The target is LYR motif-containing protein 2, with the sequence: MAARLPPKTLNFKQFLVRRQVLTLYREIMKTLKEVPNAQHREDLKVWARDEFKQNKNEKDEASIQHMIYHGQQILKEIASSLAMAK

The starting design is a 94-residue minibinder: SKEEEIASLQIKLFMLRLQLFVVNFLKKDKDFEEVQKDFLDFVKEDFGDDPDVDVEEIKELLESGKAKKAFKKVKKVITKKIKKTEKKLEKALN

The predicted pose of the binder on its target:
Amino acid sequence: MAARLPPKTLNFKQFLVRRQVLTLYREIMKTLKEVPNAQHREDLKVWARDEFKQNKNEKDEASIQHMIYHGQQILKEIASSLAMAK
Amino acid sequence: SKEEEIASLQIKLFMLRLQLFVVNFLKKDKDFEEVQKDFLDFVKEDFGDDPDVDVEEIKELLESGKAKKAFKKVKKVITKKIKKTEKKLEKALN
Repeated sequence: MAARLPPKTLNFKQFLVRRQVLTLYREIMKTLKEVPNAQHREDLKVWARDEFKQNKNEKDEASIQHMIYHGQQILKEIASSLAMAK
Repeated sequence: SKEEEIASLQIKLFMLRLQLFVVNFLKKDKDFEEVQKDFLDFVKEDFGDDPDVDVEEIKELLESGKAKKAFKKVKKVITKKIKKTEKKLEKALN
């Protein structure tokens, strides 16, 4: 195995994207634990299917940012619905 | 009920596929220490109580420069759980 010399630091944009992905992941997992409603489950299932299918093996930063934005909109809708159900 | 079982399996499958996505996303930069720390935190949080994942082994692999093997081990566990869940879902739909 040849030695790799990675950049000394990841650039700030790479750092921000990683933080956004991990934050989105945590919010989705938290929401899923609180989902009592079959419609919310179906919305998440459809979103996950579409997003991961389109981004399979994809490293394009623009595609990842689009996934993050779309996921945030879905979570916002679900959070709003959960607040109203209480 | 059967409908509740199917919904539960679908949610579990979605969660597993999302976990696989996170591992693959982090794997792109697996050789950076800050990424390895994020990966280990993810493993501790999501698989800390999982008997199929030895968190200390993953930590040791990362610390010894074997990041590729560390990611592969976690990915293999997730993939196996996906296959198991898919089989259960197929059975429940029949």

The structures and effects on binding described here are a model's best guesses, and none has been measured.

The binder lays two helices against a largely helical target surface. On its first helix, F14, M15 and L18 cover a nonpolar patch that includes target I28, M29 and L32, while binder F25 rests among target V17, R18, V21 and I64. On its second helix, D38 and D46 form salt bridges with target arginines. This design is the initial baseline, and a candidate takes its place only when predicted to be better.

With F14I and F32N, the binder is predicted to outperform the baseline. Binder F14 lay against target I28, L32, W47 and A48; the smaller isoleucine keeps L32 and turns to R41 and K45, whose long carbon stems can pack against nonpolar groups. In the binder's loop, N32 still touches target L10 and adds a hydrogen bond to the backbone of K8. Either replacement could be responsible, and both are carried forward.

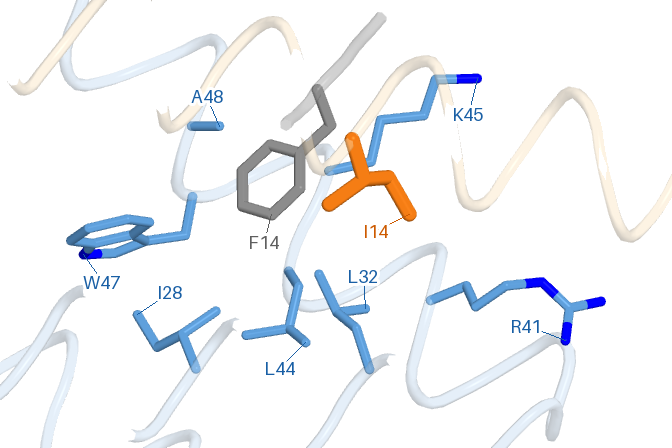
F14I near target I28, L32, R41, K45 and A48, with the old side chain gray, the new one orange and target residues blue. Each close-up shows one of several predicted models, with close polar atoms joined by dashes; the discussion ignores those that don't recur across predictions.

F25L likely makes a poorer binder than the baseline. The phenylalanine spanned target V17, R18, V21 and I64, whereas leucine reaches only V21. The pose shifts, and the binder's loop leaves target K8 and L10. This site appears to need the breadth of the ring, so F25 stays.

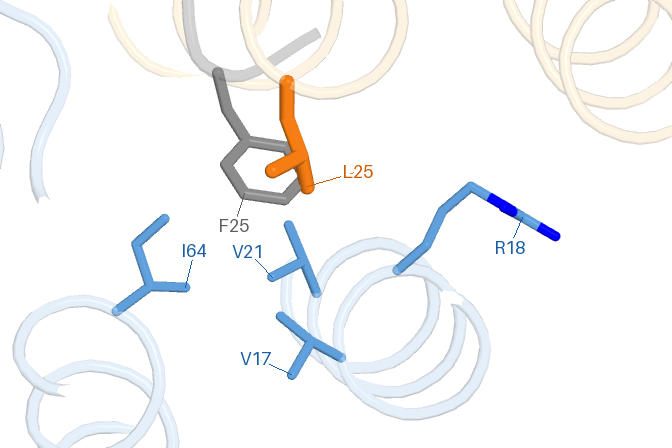
F25L with target V17, R18, V21 and I64.

As for R17Q, F21M and L26M, the binder is expected to hold the target far more loosely. Binder R17 only grazed target F52, but F21 sat against F52 and M67, and binder L26 against target R18. No reliable pose emerges for the candidate, so the harm cannot be traced to a particular contact. It is set aside.

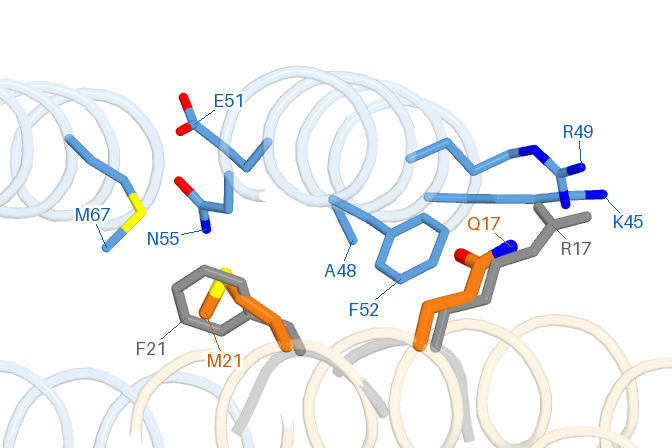
F21M and R17Q near target A48, R49, F52, N55 and M67.

Carrying N32Y and E34Q, the binder is predicted to underperform the baseline. The tyrosine spreads over target K8, T9 and L10 but lacks the asparagine's hydrogen bond. The neutral glutamine trades a salt bridge with target R18 for contact with L10. Wider coverage of this stretch apparently brings no net benefit, and neither replacement is kept.

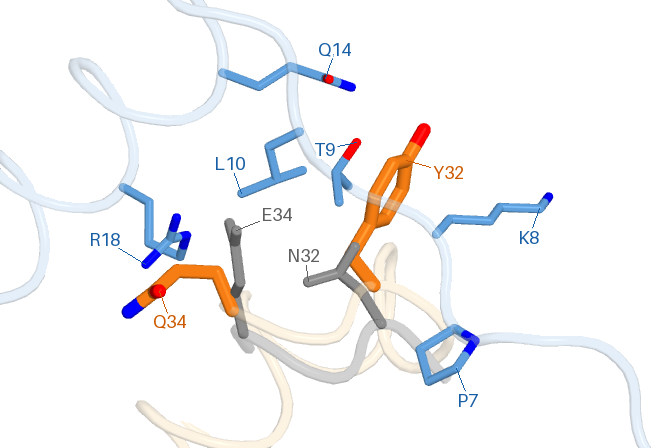
N32Y and E34Q with target K8, T9, L10 and R18.

E34N alone likely gives a better binder than the baseline. The short, neutral asparagine gives up the salt bridge and only brushes target R18. The pose shifts: the binder's loop releases target K8 and L10, while binder I14 gains target A48 and R49, and binder L18 gains target M29. The benefit may come from this reseating, since the local contacts do not explain it. N34 joins the baseline.

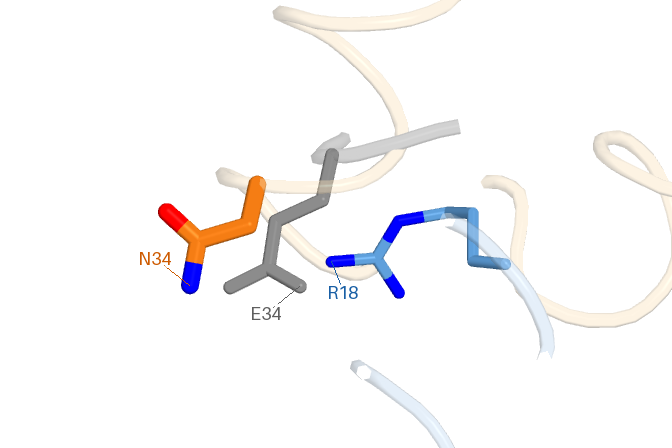
E34N beside target R18.

With K2R, Q10E and R17Y, binding is predicted to be tighter. Position 2 makes no lasting contact with either side chain. Binder Q10 had a hydrogen bond to target K45; glutamate forms salt bridges with both R41 and K45, despite the like charge of target E42 nearby. Binder R17 lay on target F52, whereas tyrosine packs against A48 and R49 and hydrogen-bonds to R49. The pose moves, bringing binder I11 onto target L32 and V35. Both interface replacements plausibly suit this basic surface, though their shares are unknown, and all three are carried forward.

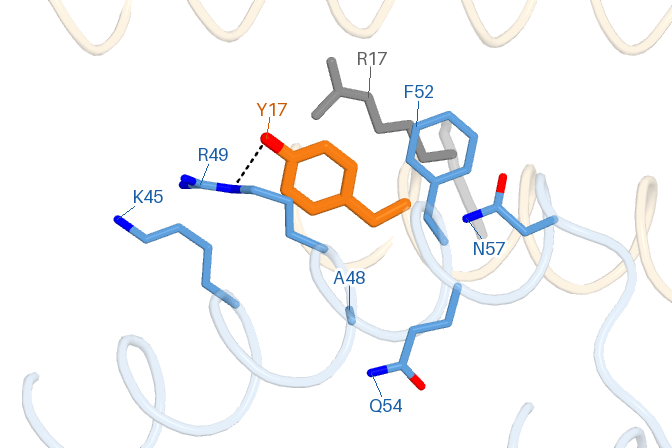
R17Y with target K45, A48, R49 and F52.

N24K, L26Q and N34M together likely give a poorer binder than the baseline. Binder position 24 stays marginal near target N55. Q26 exchanges the leucine's packing on target R18 for hydrogen bonds, and binder M34 finds target F15. As the pose shifts, however, binder A7 and E10 lose their contacts with target R41. The new interactions seem not to repay these losses, and the baseline stands.

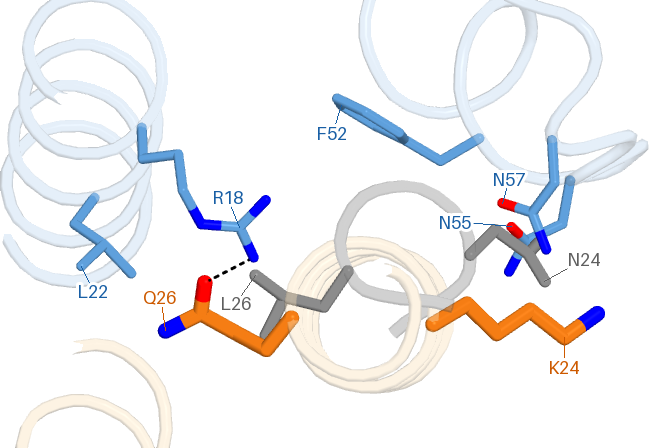
L26Q and N24K near target R18, L22, F52 and N55.

For Y17R and N34V, the prediction is looser binding. Arginine gives up the tyrosine's packing on target A48 and R49 and its hydrogen bond, and merely skims F52. Valine, like asparagine, hardly meets target R18. The larger contact change points to position 17, where a positive charge may also sit poorly near target R49. Both are discarded.

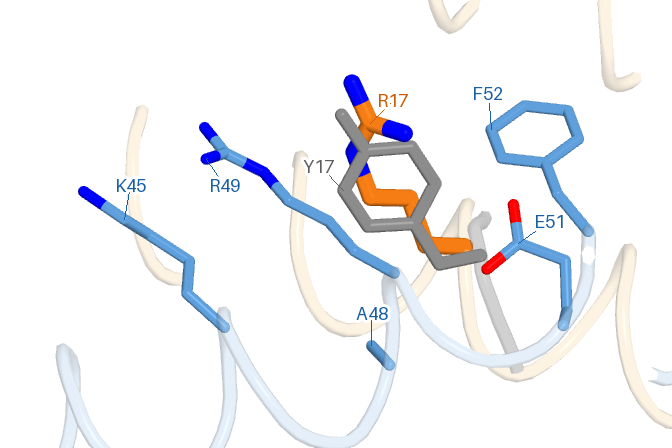
Y17R with target K45, A48, R49 and F52.

With I14R, the binder is predicted to fall far below the baseline. Isoleucine fitted among target L32, R41, L44 and K45. Arginine hydrogen-bonds to the backbone of R41 and L44 and reaches A48, but leaves L32, and binder E10 loses its salt bridge to target R41. A positive charge in a nonpolar site flanked by basic residues is probably costly, so I14 stays.

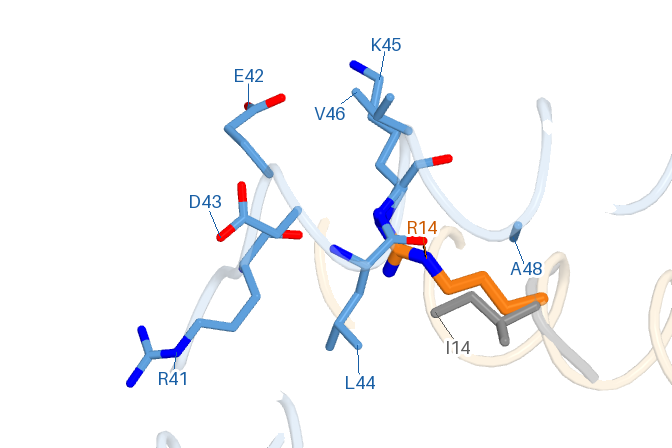
I14R with target R41, L44, K45 and A48.

E10R, L20V and F25A likely make a much poorer binder, and the model cannot place it with confidence. The replacements reverse the charge facing target R41 and K45, shorten the side chain on target F52, and remove the ring from target V17, R18, V21 and I64. Losing that ring echoes F25L, but any of them could contribute. None is retained.

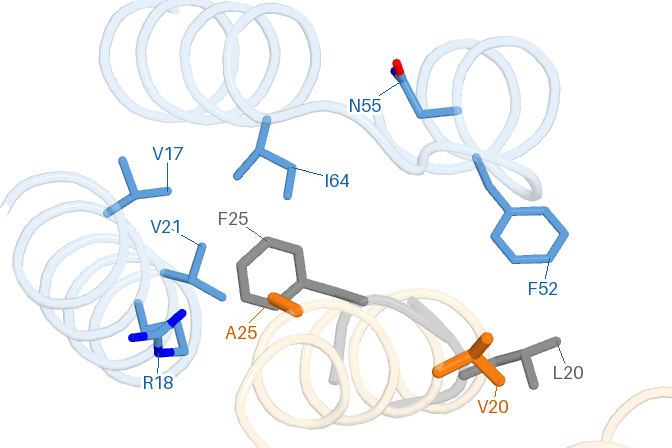
F25A and L20V near target V17, R18, V21, F52 and I64.

Given L13E and Y17W, the binder is expected to hold the target about as the baseline does. Position 13 remains at the fringe of target K45. Tryptophan packs on target R49 and F52 but lacks the tyrosine's hydrogen bond, and binder E10 loses its bridge to target K45. Another aromatic ring seems tolerable at position 17, but the baseline is unchanged.

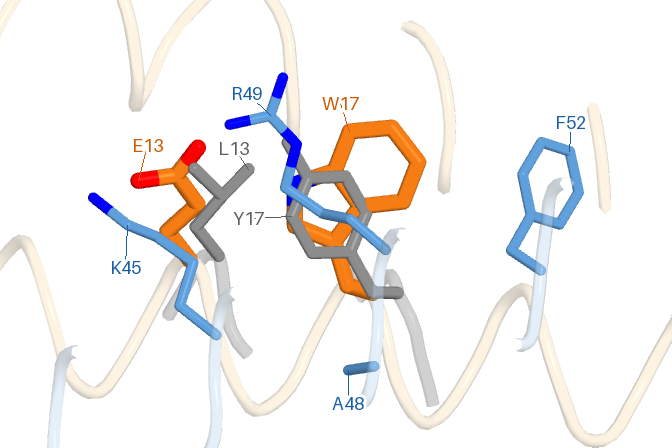
Y17W and L13E with target K45, A48, R49 and F52.

With L18V, D38L and E45D, the binder is predicted to underperform by a wide margin. Valine keeps target Y25 and I28 but exchanges W47 and A48 for F52. Binder L38 packs on target F15, R19 and L22 at the expense of the aspartate's salt bridges to R18 and R19, while binder D45 gains a bridge to target R26. A smaller core residue and the lost charge pairing are both plausible causes. The candidate is dropped.

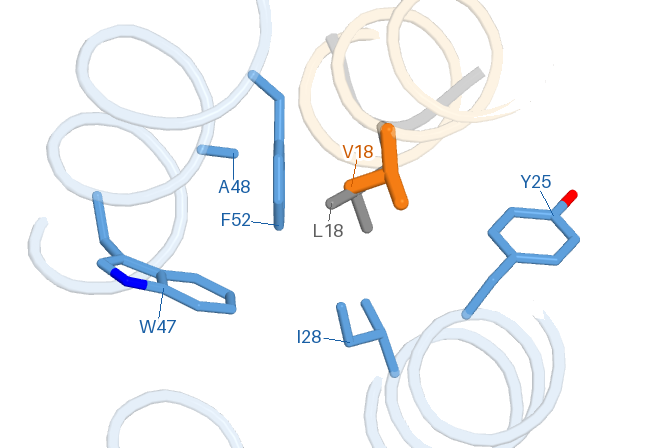
L18V with target Y25, I28, W47, A48 and F52.

V35A is likely on par with the baseline. Alanine still touches target R18, as valine did, and binder D29 gains a salt bridge to that arginine. The extra bulk seems dispensable, but with no gain, V35 stays.

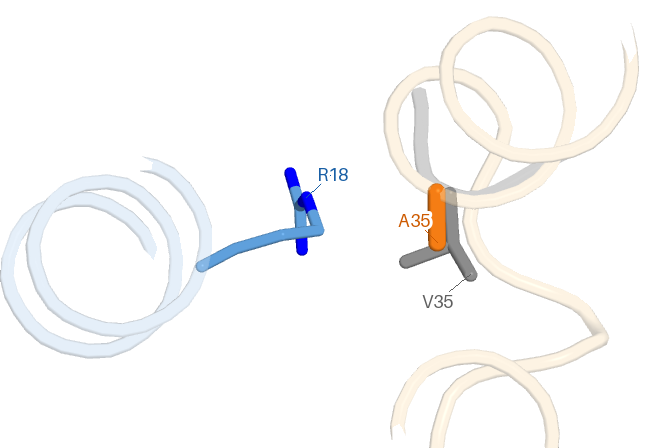
V35A beside target R18.

For L13I, F21Y and E45W, predicted binding is much like the baseline's. Binder I13 settles onto target K45. Y21 keeps the phenylalanine's contacts with target V21, E51, N55 and M67 and adds F52, and binder W45 lies on target R26 as the glutamate did. Existing contacts largely survive, which may explain the tie. None is adopted.

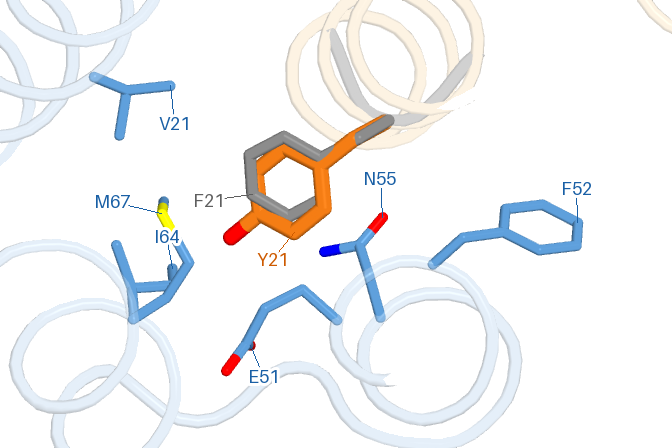
F21Y with target V21, E51, F52, N55 and M67.

With K44E, the binder is predicted to perform like the baseline. Neither side chain has a lasting contact with the target, so the charge reversal probably goes unfelt, despite small contact gains elsewhere. K44 remains.

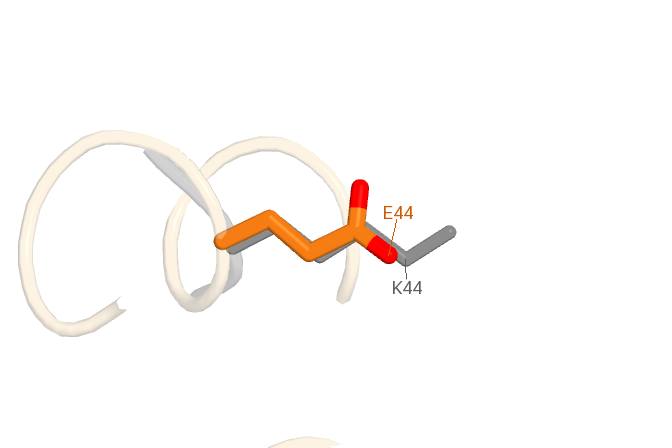
K44E, with no target residue close enough to be drawn.

N34E is likely level with the baseline. Glutamate restores the salt bridge to target R18, which asparagine scarcely reaches. The earlier advantage of asparagine therefore seems to depend on the rest of the design, and this bridge appears optional. N34 stays.

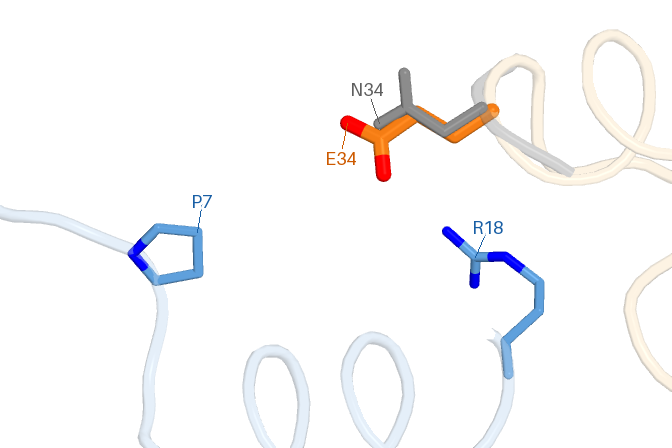
N34E with target P7 and R18.

As for N34F and D46W, looser binding is expected. Binder F34 remains peripheral to target R18. Tryptophan keeps the aspartate's hydrogen bond and packing with target Y25 and adds M29, but forfeits the salt bridge to R26; binder E45 also leaves that arginine. Lost charge pairing is a plausible cause, and both are set aside.

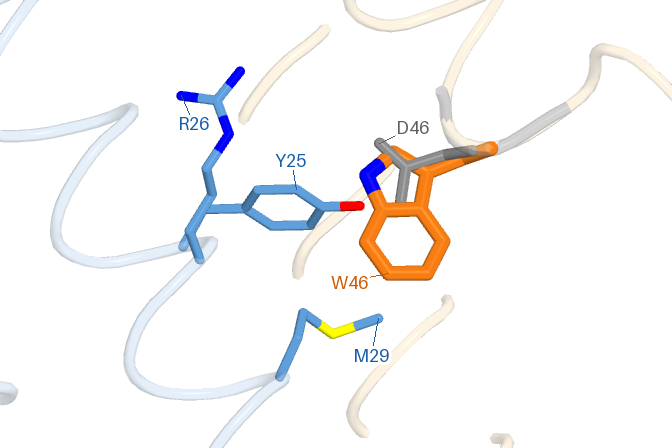
D46W with target Y25, R26 and M29.

With L18M and D46E, the binder is predicted to underperform the baseline. Methionine holds target Y25 and I28 but moves from W47 and A48 to M29 and F52. Glutamate keeps target Y25 yet misses the salt bridge to R26, suggesting that reach matters as well as charge. The pose shifts, and binder A7 and E10 lose target R41. The causes cannot be separated, and neither replacement is kept.

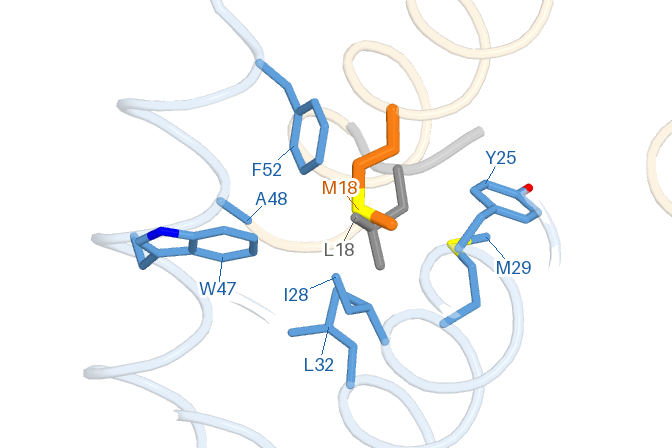
L18M with target Y25, I28, M29, W47, A48 and F52.

The best design overall carries K2R, Q10E, F14I, R17Y, F32N and E34N. It is predicted to bind far better than the start, with a confidently modelled interface. Its sequence is: SREEEIASLEIKLIMLYLQLFVVNFLKKDKDNENVQKDFLDFVKEDFGDDPDVDVEEIKELLESGKAKKAFKKVKKVITKKIKKTEKKLEKALN

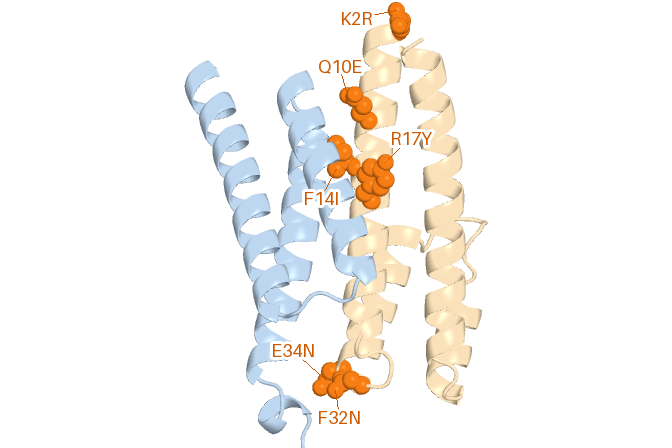
The final complex, with the target pale blue, the binder pale orange and side chains that differ from the start as orange spheres.

Against this target, the predictions favor a nonpolar stripe along the binder's first helix, bordered by acids that meet the target's basic residues. The clearest preferences are for an uncharged, nonpolar side chain such as isoleucine at binder position 14, near target L32 and L44, and a broad ring at binder position 25, over target V17, V21 and I64. Combined replacements suggest keeping leucine at binder position 18, against target Y25, I28 and W47, and aromatic rings at binder positions 17 and 21, facing target R49 and M67 respectively.

With the same caution, they favor binder E10 opposite target R41 and K45, binder D38 opposite target R18 and R19, and binder D46 opposite target Y25 and R26. Binder positions 13, 35 and 44 appear tolerant of the replacements tried, and position 34 accepts asparagine or glutamate. The changes to avoid are positive charges at binder positions 10, 14 or 17, a smaller side chain at 18 or 25, and extra packing bought with the salt bridges at 38 or 46.